The target was an ABM domain-containing protein from Alphaproteobacteria. Its site comprised a helical face and the adjoining strand surface, against which a 68-residue minibinder was modelled.

Target sequence: MTAFNAVRFKVKLGREDDFLEAHRAAVADWPGLRHANMIKTGEGTYCIIAEWESLEAMAVARPQMIATLDSFRDTLETLDNGGVTDPVSGTVVLALK

Starting binder: SNMTSMERIVKALREEVAPDSLEDALQQLIYYYYKIDPSDEDKLYELVLTYTDKDGNLVTKTFEYRDD

Binder helix 1 lay against target Glu56, Ala59 and Val60, helix 2 spanned the helical and strand surfaces, and strand 2 and nearby loops met target Arg62 and Ile66. All structures and outcomes were computational predictions, and none came from an assay. Substitutions refer to the binder, and each variant was compared with the baseline, the best design up to that point.

## Variant 1

Tyr33Ala removed a helix 2 ring that touched target Ala59, Arg62 and Met65. Here predicted binding held steady, and the baseline stayed. Ala33 kept the backbone hydrogen bond to target Arg62, suggesting that the ring was dispensable.

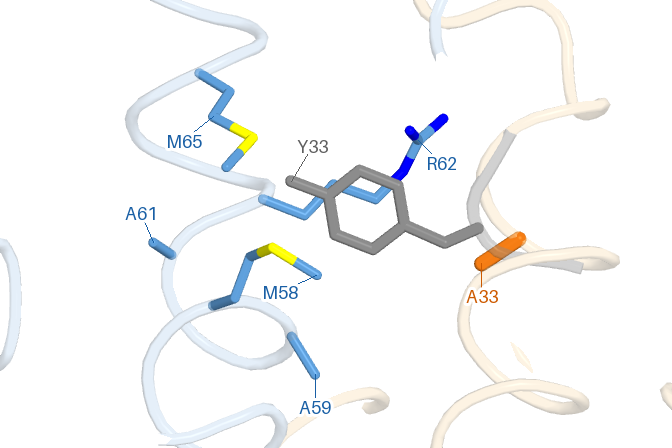
Tyr33Ala near target Ala59, Arg62 and Met65, with the old side chain gray, the new one orange and target residues blue. Throughout, dashed lines are the polar contacts of just the one model drawn; the description keeps to bonds found in a majority of the models.

## Variant 2

Glu23Asp and Tyr34Asp altered helix 2, where Glu23 had hydrogen-bonded to target Thr91 and Tyr34 had contacted target Asn5 and Pro87. Predicted affinity improved, and both were carried forward. Asp23 touched target Met1, while Asp34 hydrogen-bonded to the side chain and backbone of target Ser89. These bonds plausibly helped, although neither substitution was isolated here.

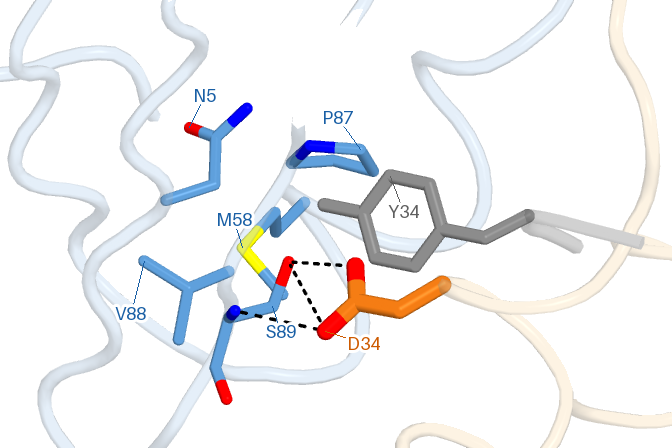
Tyr34Asp beside target Asn5, Pro87 and Ser89.

## Variant 3

Asp34Leu replaced the partner of target Ser89, and Ser39Asp changed a loop residue hydrogen-bonded to target Arg73. The computed effect on binding was unfavorable, and neither was kept. Asp39 formed a salt bridge with target Arg73 but approached the like charge of target Asp70, while Leu34 touched only target Pro87. Repulsion or lost hydrogen bonds could have been responsible.

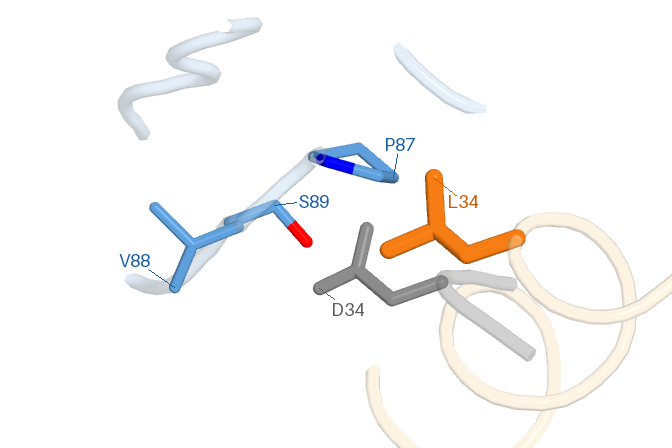
Asp34Leu with target Pro87, Val88 and Ser89.

## Variant 4

Tyr33Ala was repeated on the new baseline, where the tyrosine contacted only target Arg62. Carrying it, the binder improved in predicted binding and became the baseline. Ala33 preserved that contact, binder Gln27 bonded to the backbone of target Ser89, and binder Ile30 regained target Ala59. The smaller residue may have let helix 2 settle differently, a benefit that apparently depended on the substitutions of variant 2.

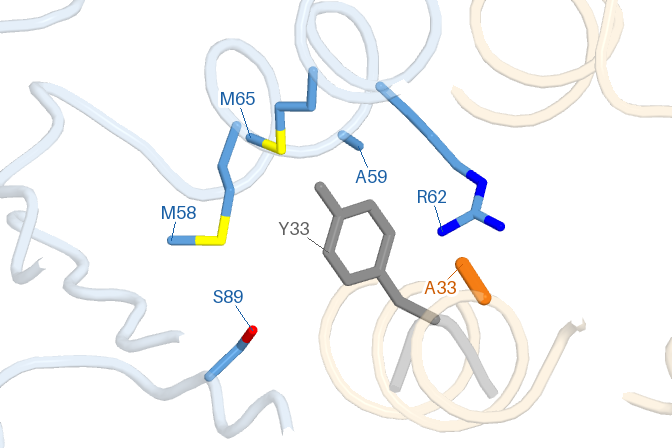
Tyr33Ala among target Met58, Ala59 and Arg62.

## Variant 5

Asp34Gly removed a side chain contacting target Pro87 and Ser89, while Leu58Thr changed a strand 2 residue without a persistent target partner. Following these substitutions, predicted binding was far worse, and both were discarded. Gly34 only grazed target Arg62. Lost contacts, a more flexible helix or a disturbed binder strand might each have contributed.

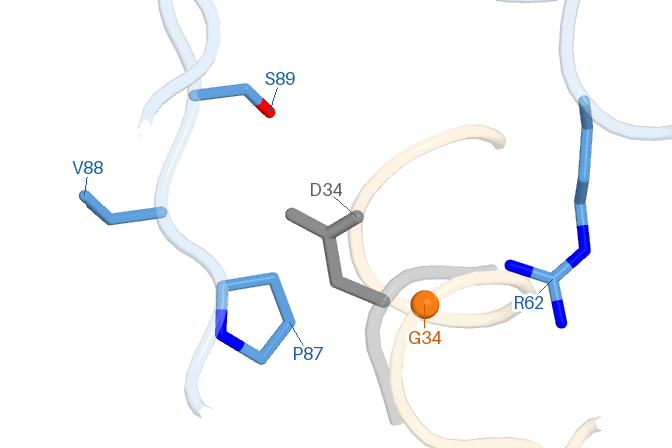
Asp34Gly near target Arg62, Pro87 and Ser89.

## Variant 6

Asp34Tyr restored the starting residue in place of the aspartate bonded to target Ser89. It rendered the binder less potent in the prediction and was dropped. Tyr34 still touched target Pro87 but lacked the hydrogen bond, and binder Ala33 lost its packing against target Arg62. A bulky ring appeared less suited to this position.

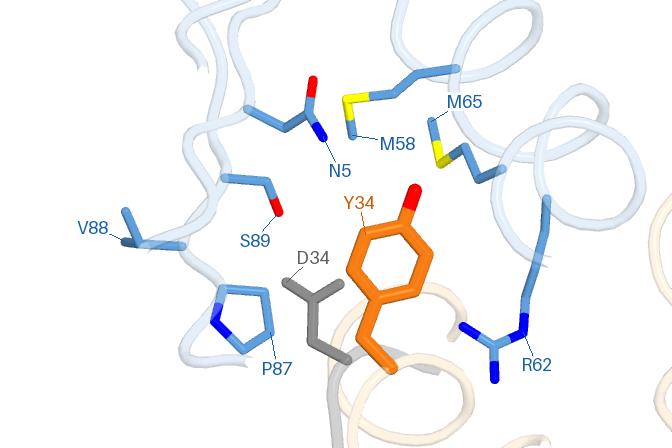
Asp34Tyr among target Arg62, Pro87 and Ser89.

## Variant 7

Met6Glu changed a helix 1 residue resting on target Ala59 and Arg62, and Pro38Trp a loop residue against target Ile66 and Leu69. Here predicted binding fell sharply, and the baseline stood. Glu6 kept its neighbors, but Trp38 lost target Leu69, and binder Tyr65 and Asp67 lost their polar links to target Arg62. Either the added charge or the bulkier loop may have disrupted this network.

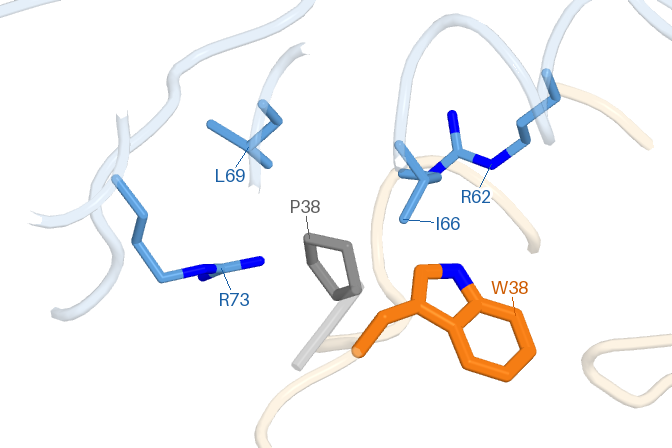
Pro38Trp beside target Ile66, Leu69 and Arg73.

## Variant 8

Glu41Lys reversed the charge of a loop residue with no lasting target contact. Asp67Asn neutralized another, which touched target Ile66 and formed a salt bridge with target Arg62. Modelled affinity improved, and both entered the baseline. Lys41 paired with target Asp70, while Asn67 retained only the packing contact. The new charge pair was a plausible cause, but the two effects were not separated.

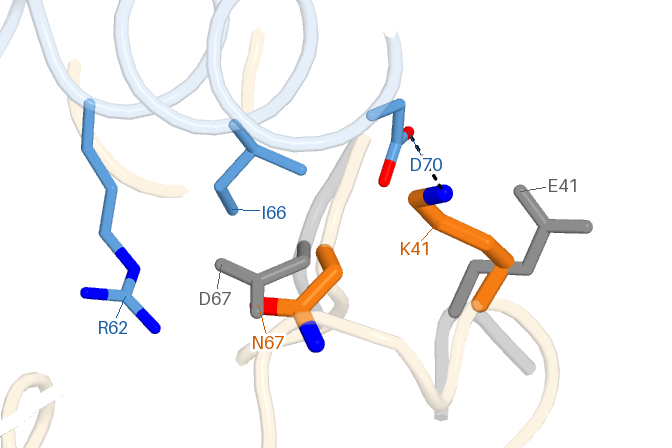
Asp67Asn and Glu41Lys with target Arg62, Ile66 and Asp70.

## Variant 9

Asp23Glu lengthened a helix 2 residue lying against target Leu55. Its computed effect on binding was neutral, so Asp23 remained. Glu23 reached target Met1 and Thr91 instead. Either acid seemed acceptable, which, with variant 6, pointed to position 34 as the likelier source of the gain in variant 2.

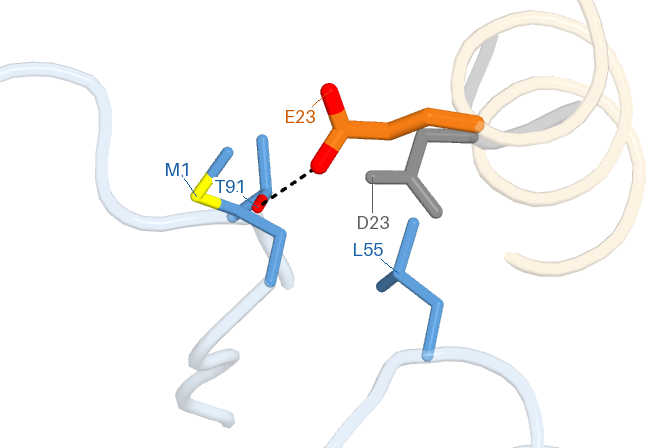
Asp23Glu near target Met1, Leu55 and Thr91.

## Variant 10

Gln27Gly removed a helix 2 amide bonded to the backbone of target Ser89, and Ala33Tyr enlarged the residue against target Arg62. Carrying both, the binder was severely impaired in predicted binding and was set aside. Gly27 merely brushed target Leu55, although Tyr33 added contacts with target Met58, Ala59 and Met65. The missing bond, glycine's flexibility or the ring's bulk may have outweighed that packing.

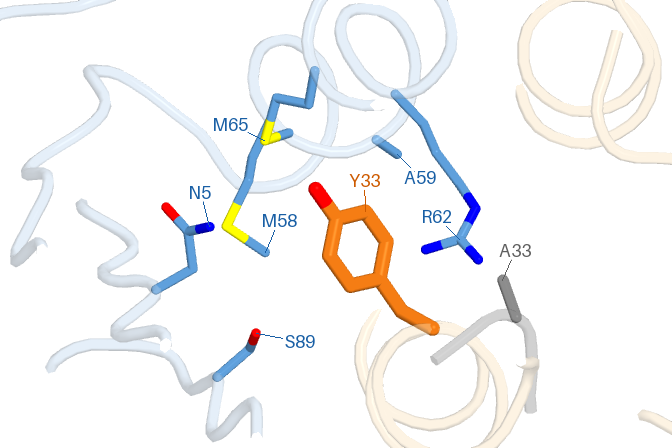
Ala33Tyr among target Met58, Ala59, Arg62 and Met65.

## Variant 11

Ile30Val shortened a helix 2 residue touching target Leu55, Met58 and Ala59, while Asp68Glu extended the terminal residue, which grazed target Pro63. Following these substitutions, the target was expected to be bound about as well as before, and neither was adopted. Val30 exchanged target Met58 for Ser89, and Glu68 remained peripheral. A smaller branched side chain apparently sufficed.

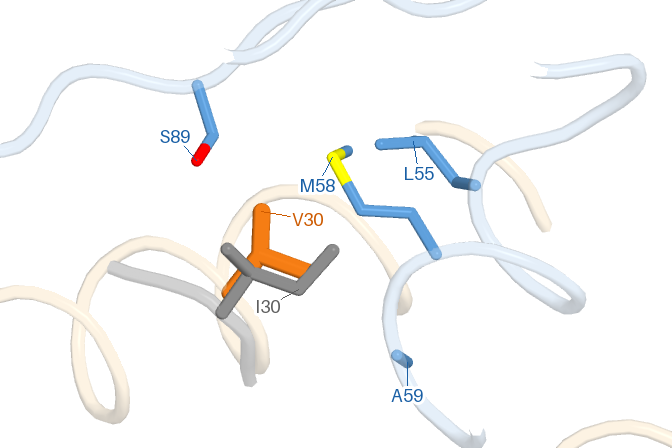
Ile30Val with target Leu55, Met58, Ala59 and Ser89.

## Variant 12

Asp34Ala removed a carboxylate that now paired with target Arg62 as well as contacting target Pro87 and Ser89. It left predicted potency about equal, and Asp34 was retained. Ala34 made only marginal contacts, but binder Gln27 gained a hydrogen bond to target Ser89. That bond and alanine's preference for helices may have offset the loss.

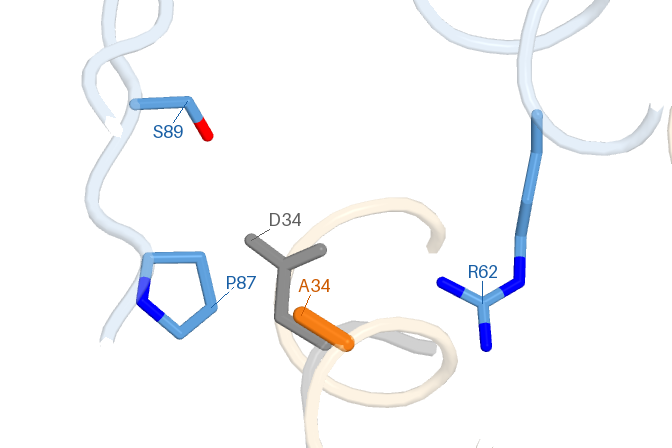
Asp34Ala beside target Arg62, Pro87 and Ser89.

## Variant 13

Asp23Glu, at the contact with target Leu55, was combined with Asp34Gly, at the contact with target Arg62, Pro87 and Ser89. Here the pair lowered predicted binding and was rejected. Glu23 touched target Met1, and Gly34 scarcely reached target Arg62. Because Asp23Glu and Asp34Ala had each been neutral, loosening of the helix by glycine was the likelier cause.

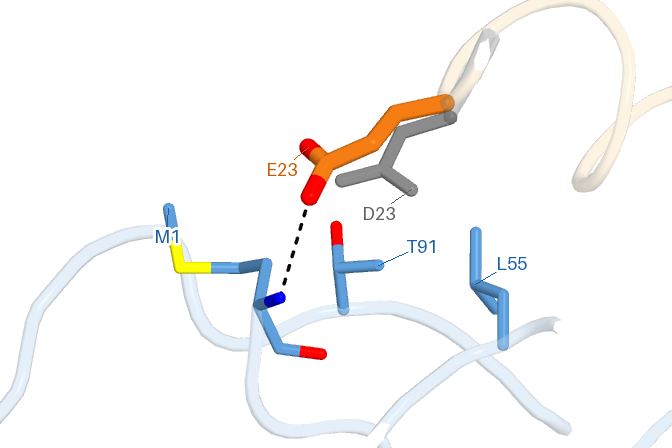
Asp23Glu with target Met1, Leu55 and Thr91.

## Variant 14

Ile36Ala truncated a loop residue in glancing contact with target Arg62. Predicted affinity worsened, so Ile36 stayed. Ala36 was similarly peripheral, while binder Tyr65 lost its packing against that arginine. The direct contacts did not explain the result; isoleucine may have supported the binder's own fold.

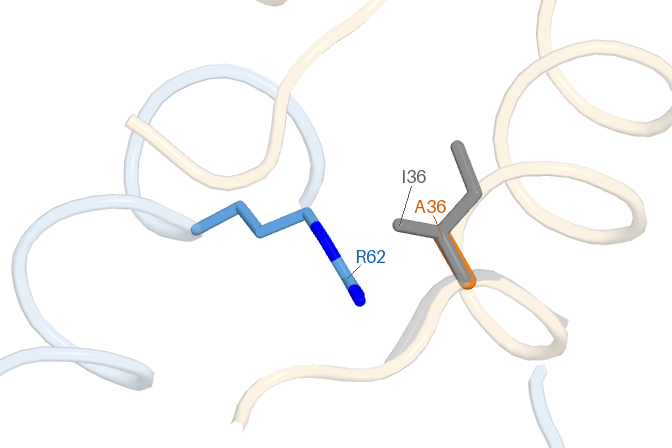
Ile36Ala near target Arg62.

## Variant 15

Tyr65Phe removed the hydroxyl from a strand 2 residue that leaned on target Arg62 and hydrogen-bonded to it. The modelled effect on binding was unfavorable, and tyrosine was kept. Phe65 preserved the packing alone. The hydroxyl therefore seemed important, even though binder Ile36 and Asn67 gained bonds to the same arginine.

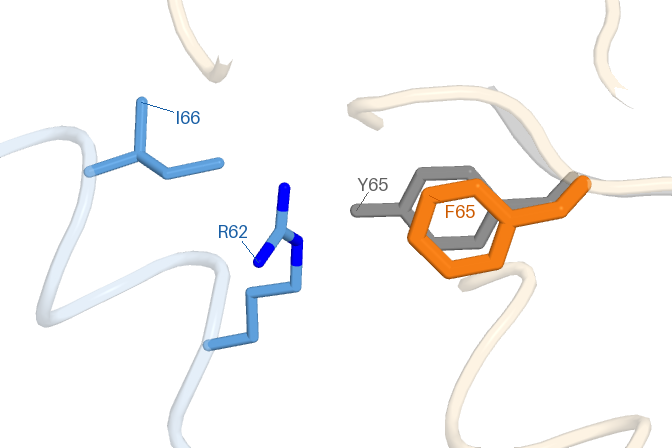
Tyr65Phe beside target Arg62 and Ile66.

## Variant 16

Leu26Ile moved the branch point of a helix 2 side chain against target Leu55 and Glu56. Carrying it, the binder improved in computed binding and became the baseline. Ile26 kept both partners, binder Asp23 gained target Thr91, and binder Asp34 lost its bond to target Ser89. These contacts offered no clear explanation, though a closer fit in shape was possible.

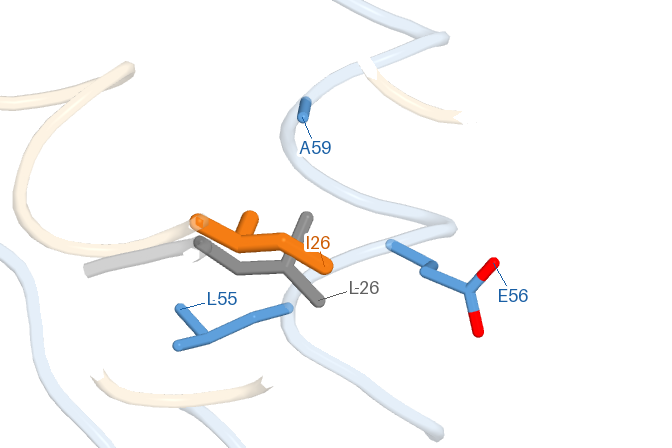
Leu26Ile with target Leu55, Glu56 and Ala59.

## Variant 17

Tyr32Lys replaced a helix 2 residue that made no consistent contact with the target. Following it, predicted binding roughly matched the baseline, which was retained. Lys32 also stayed clear of the interface, probably explaining the tolerance.

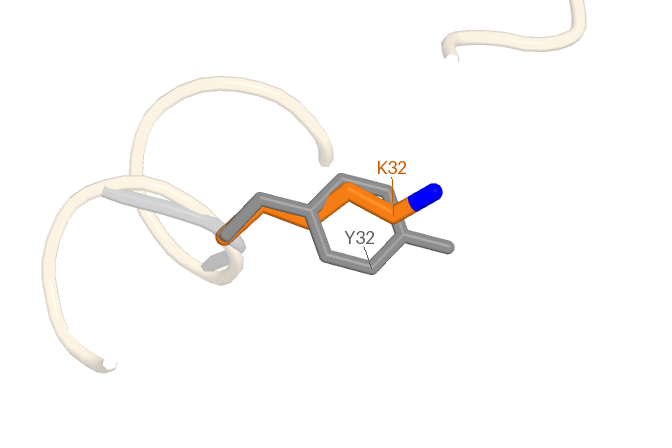
Tyr32Lys, with no target residue near enough to be drawn.

## Variant 18

Ile30Phe placed an aromatic ring where isoleucine rested on target Ala59. It rendered the binder far less potent in the prediction and was discarded. Phe30 reached target Leu55, Met58 and Ser89 as well, but binder Val10 lost target Val60 and binder Asp34 lost its salt bridge with target Arg62. The ring may have pushed the helices out of position.

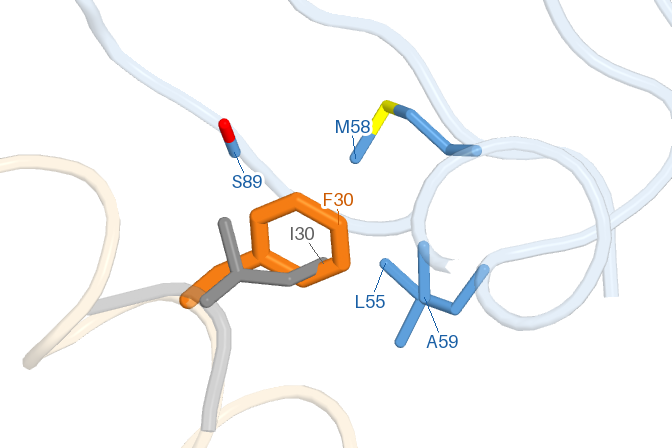
Ile30Phe among target Leu55, Met58, Ala59 and Ser89.

## Variant 19

Asp34Ser replaced the acid that paired with target Arg62 and touched target Pro87. Here predicted binding fell, and Asp34 remained. Ser34 only skimmed the arginine. Serine presumably supplied neither the charge of aspartate nor the helix stability of alanine.

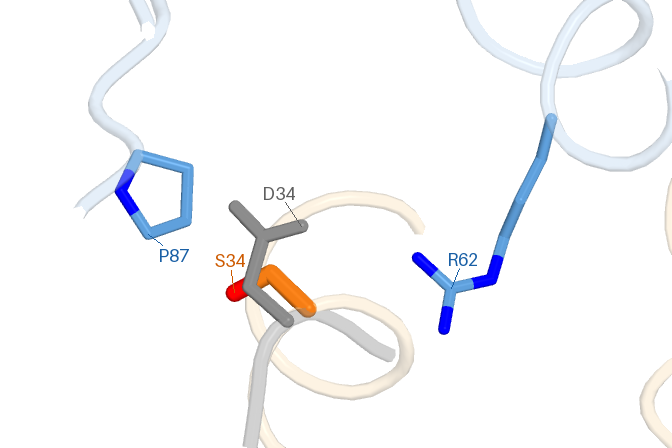
Asp34Ser near target Arg62 and Pro87.

## Final design and target preferences

The best design was variant 16, which carried Glu23Asp, Leu26Ile, Tyr33Ala, Tyr34Asp, Glu41Lys and Asp67Asn. Its predicted binding was far better than that of the start, and its interface was modelled with confidence.

Final binder: SNMTSMERIVKALREEVAPDSLDDAIQQLIYYADKIDPSDKDKLYELVLTYTDKDGNLVTKTFEYRND

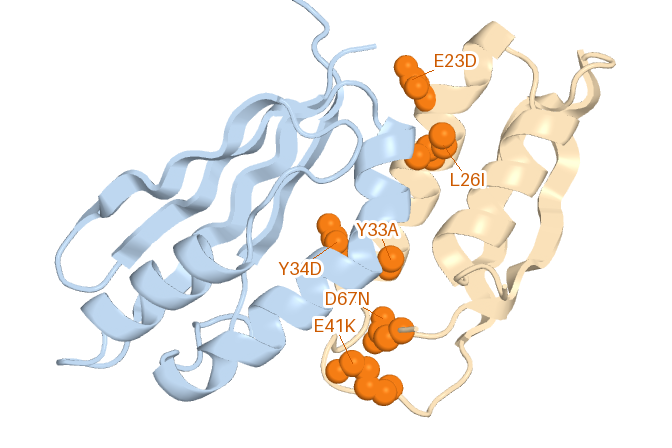
The final complex, with the target pale blue, the binder pale orange and side chains that differ from the start as orange spheres.

The predictions favored compact side chains along binder helix 2: isoleucine at 26 against target Leu55 and Glu56, isoleucine or valine at 30 against target Ala59, and alanine at 33 against target Arg62. Position 34 suited aspartate or alanine, and position 23 accepted either acid. Around target Arg62, the predictions also preferred binder Tyr65, with its hydroxyl, and binder Ile36.

Evidence came only from paired substitutions for binder Gln27 at target Ser89, binder Lys41 opposite target Asp70, and the packing of binder Met6, Pro38 and Asn67. Binder Glu7, Val10 and Arg14 covered target Glu56 and Val60 but were never varied. The predictions argued against aromatic bulk at 30 or 34, tyrosine at 33 alongside Asp34, serine at 34 and, probably, glycine within helix 2. Overall, they favored a stable, closely fitting helix flanked by well-placed polar groups over larger side chains that simply touched more of the target.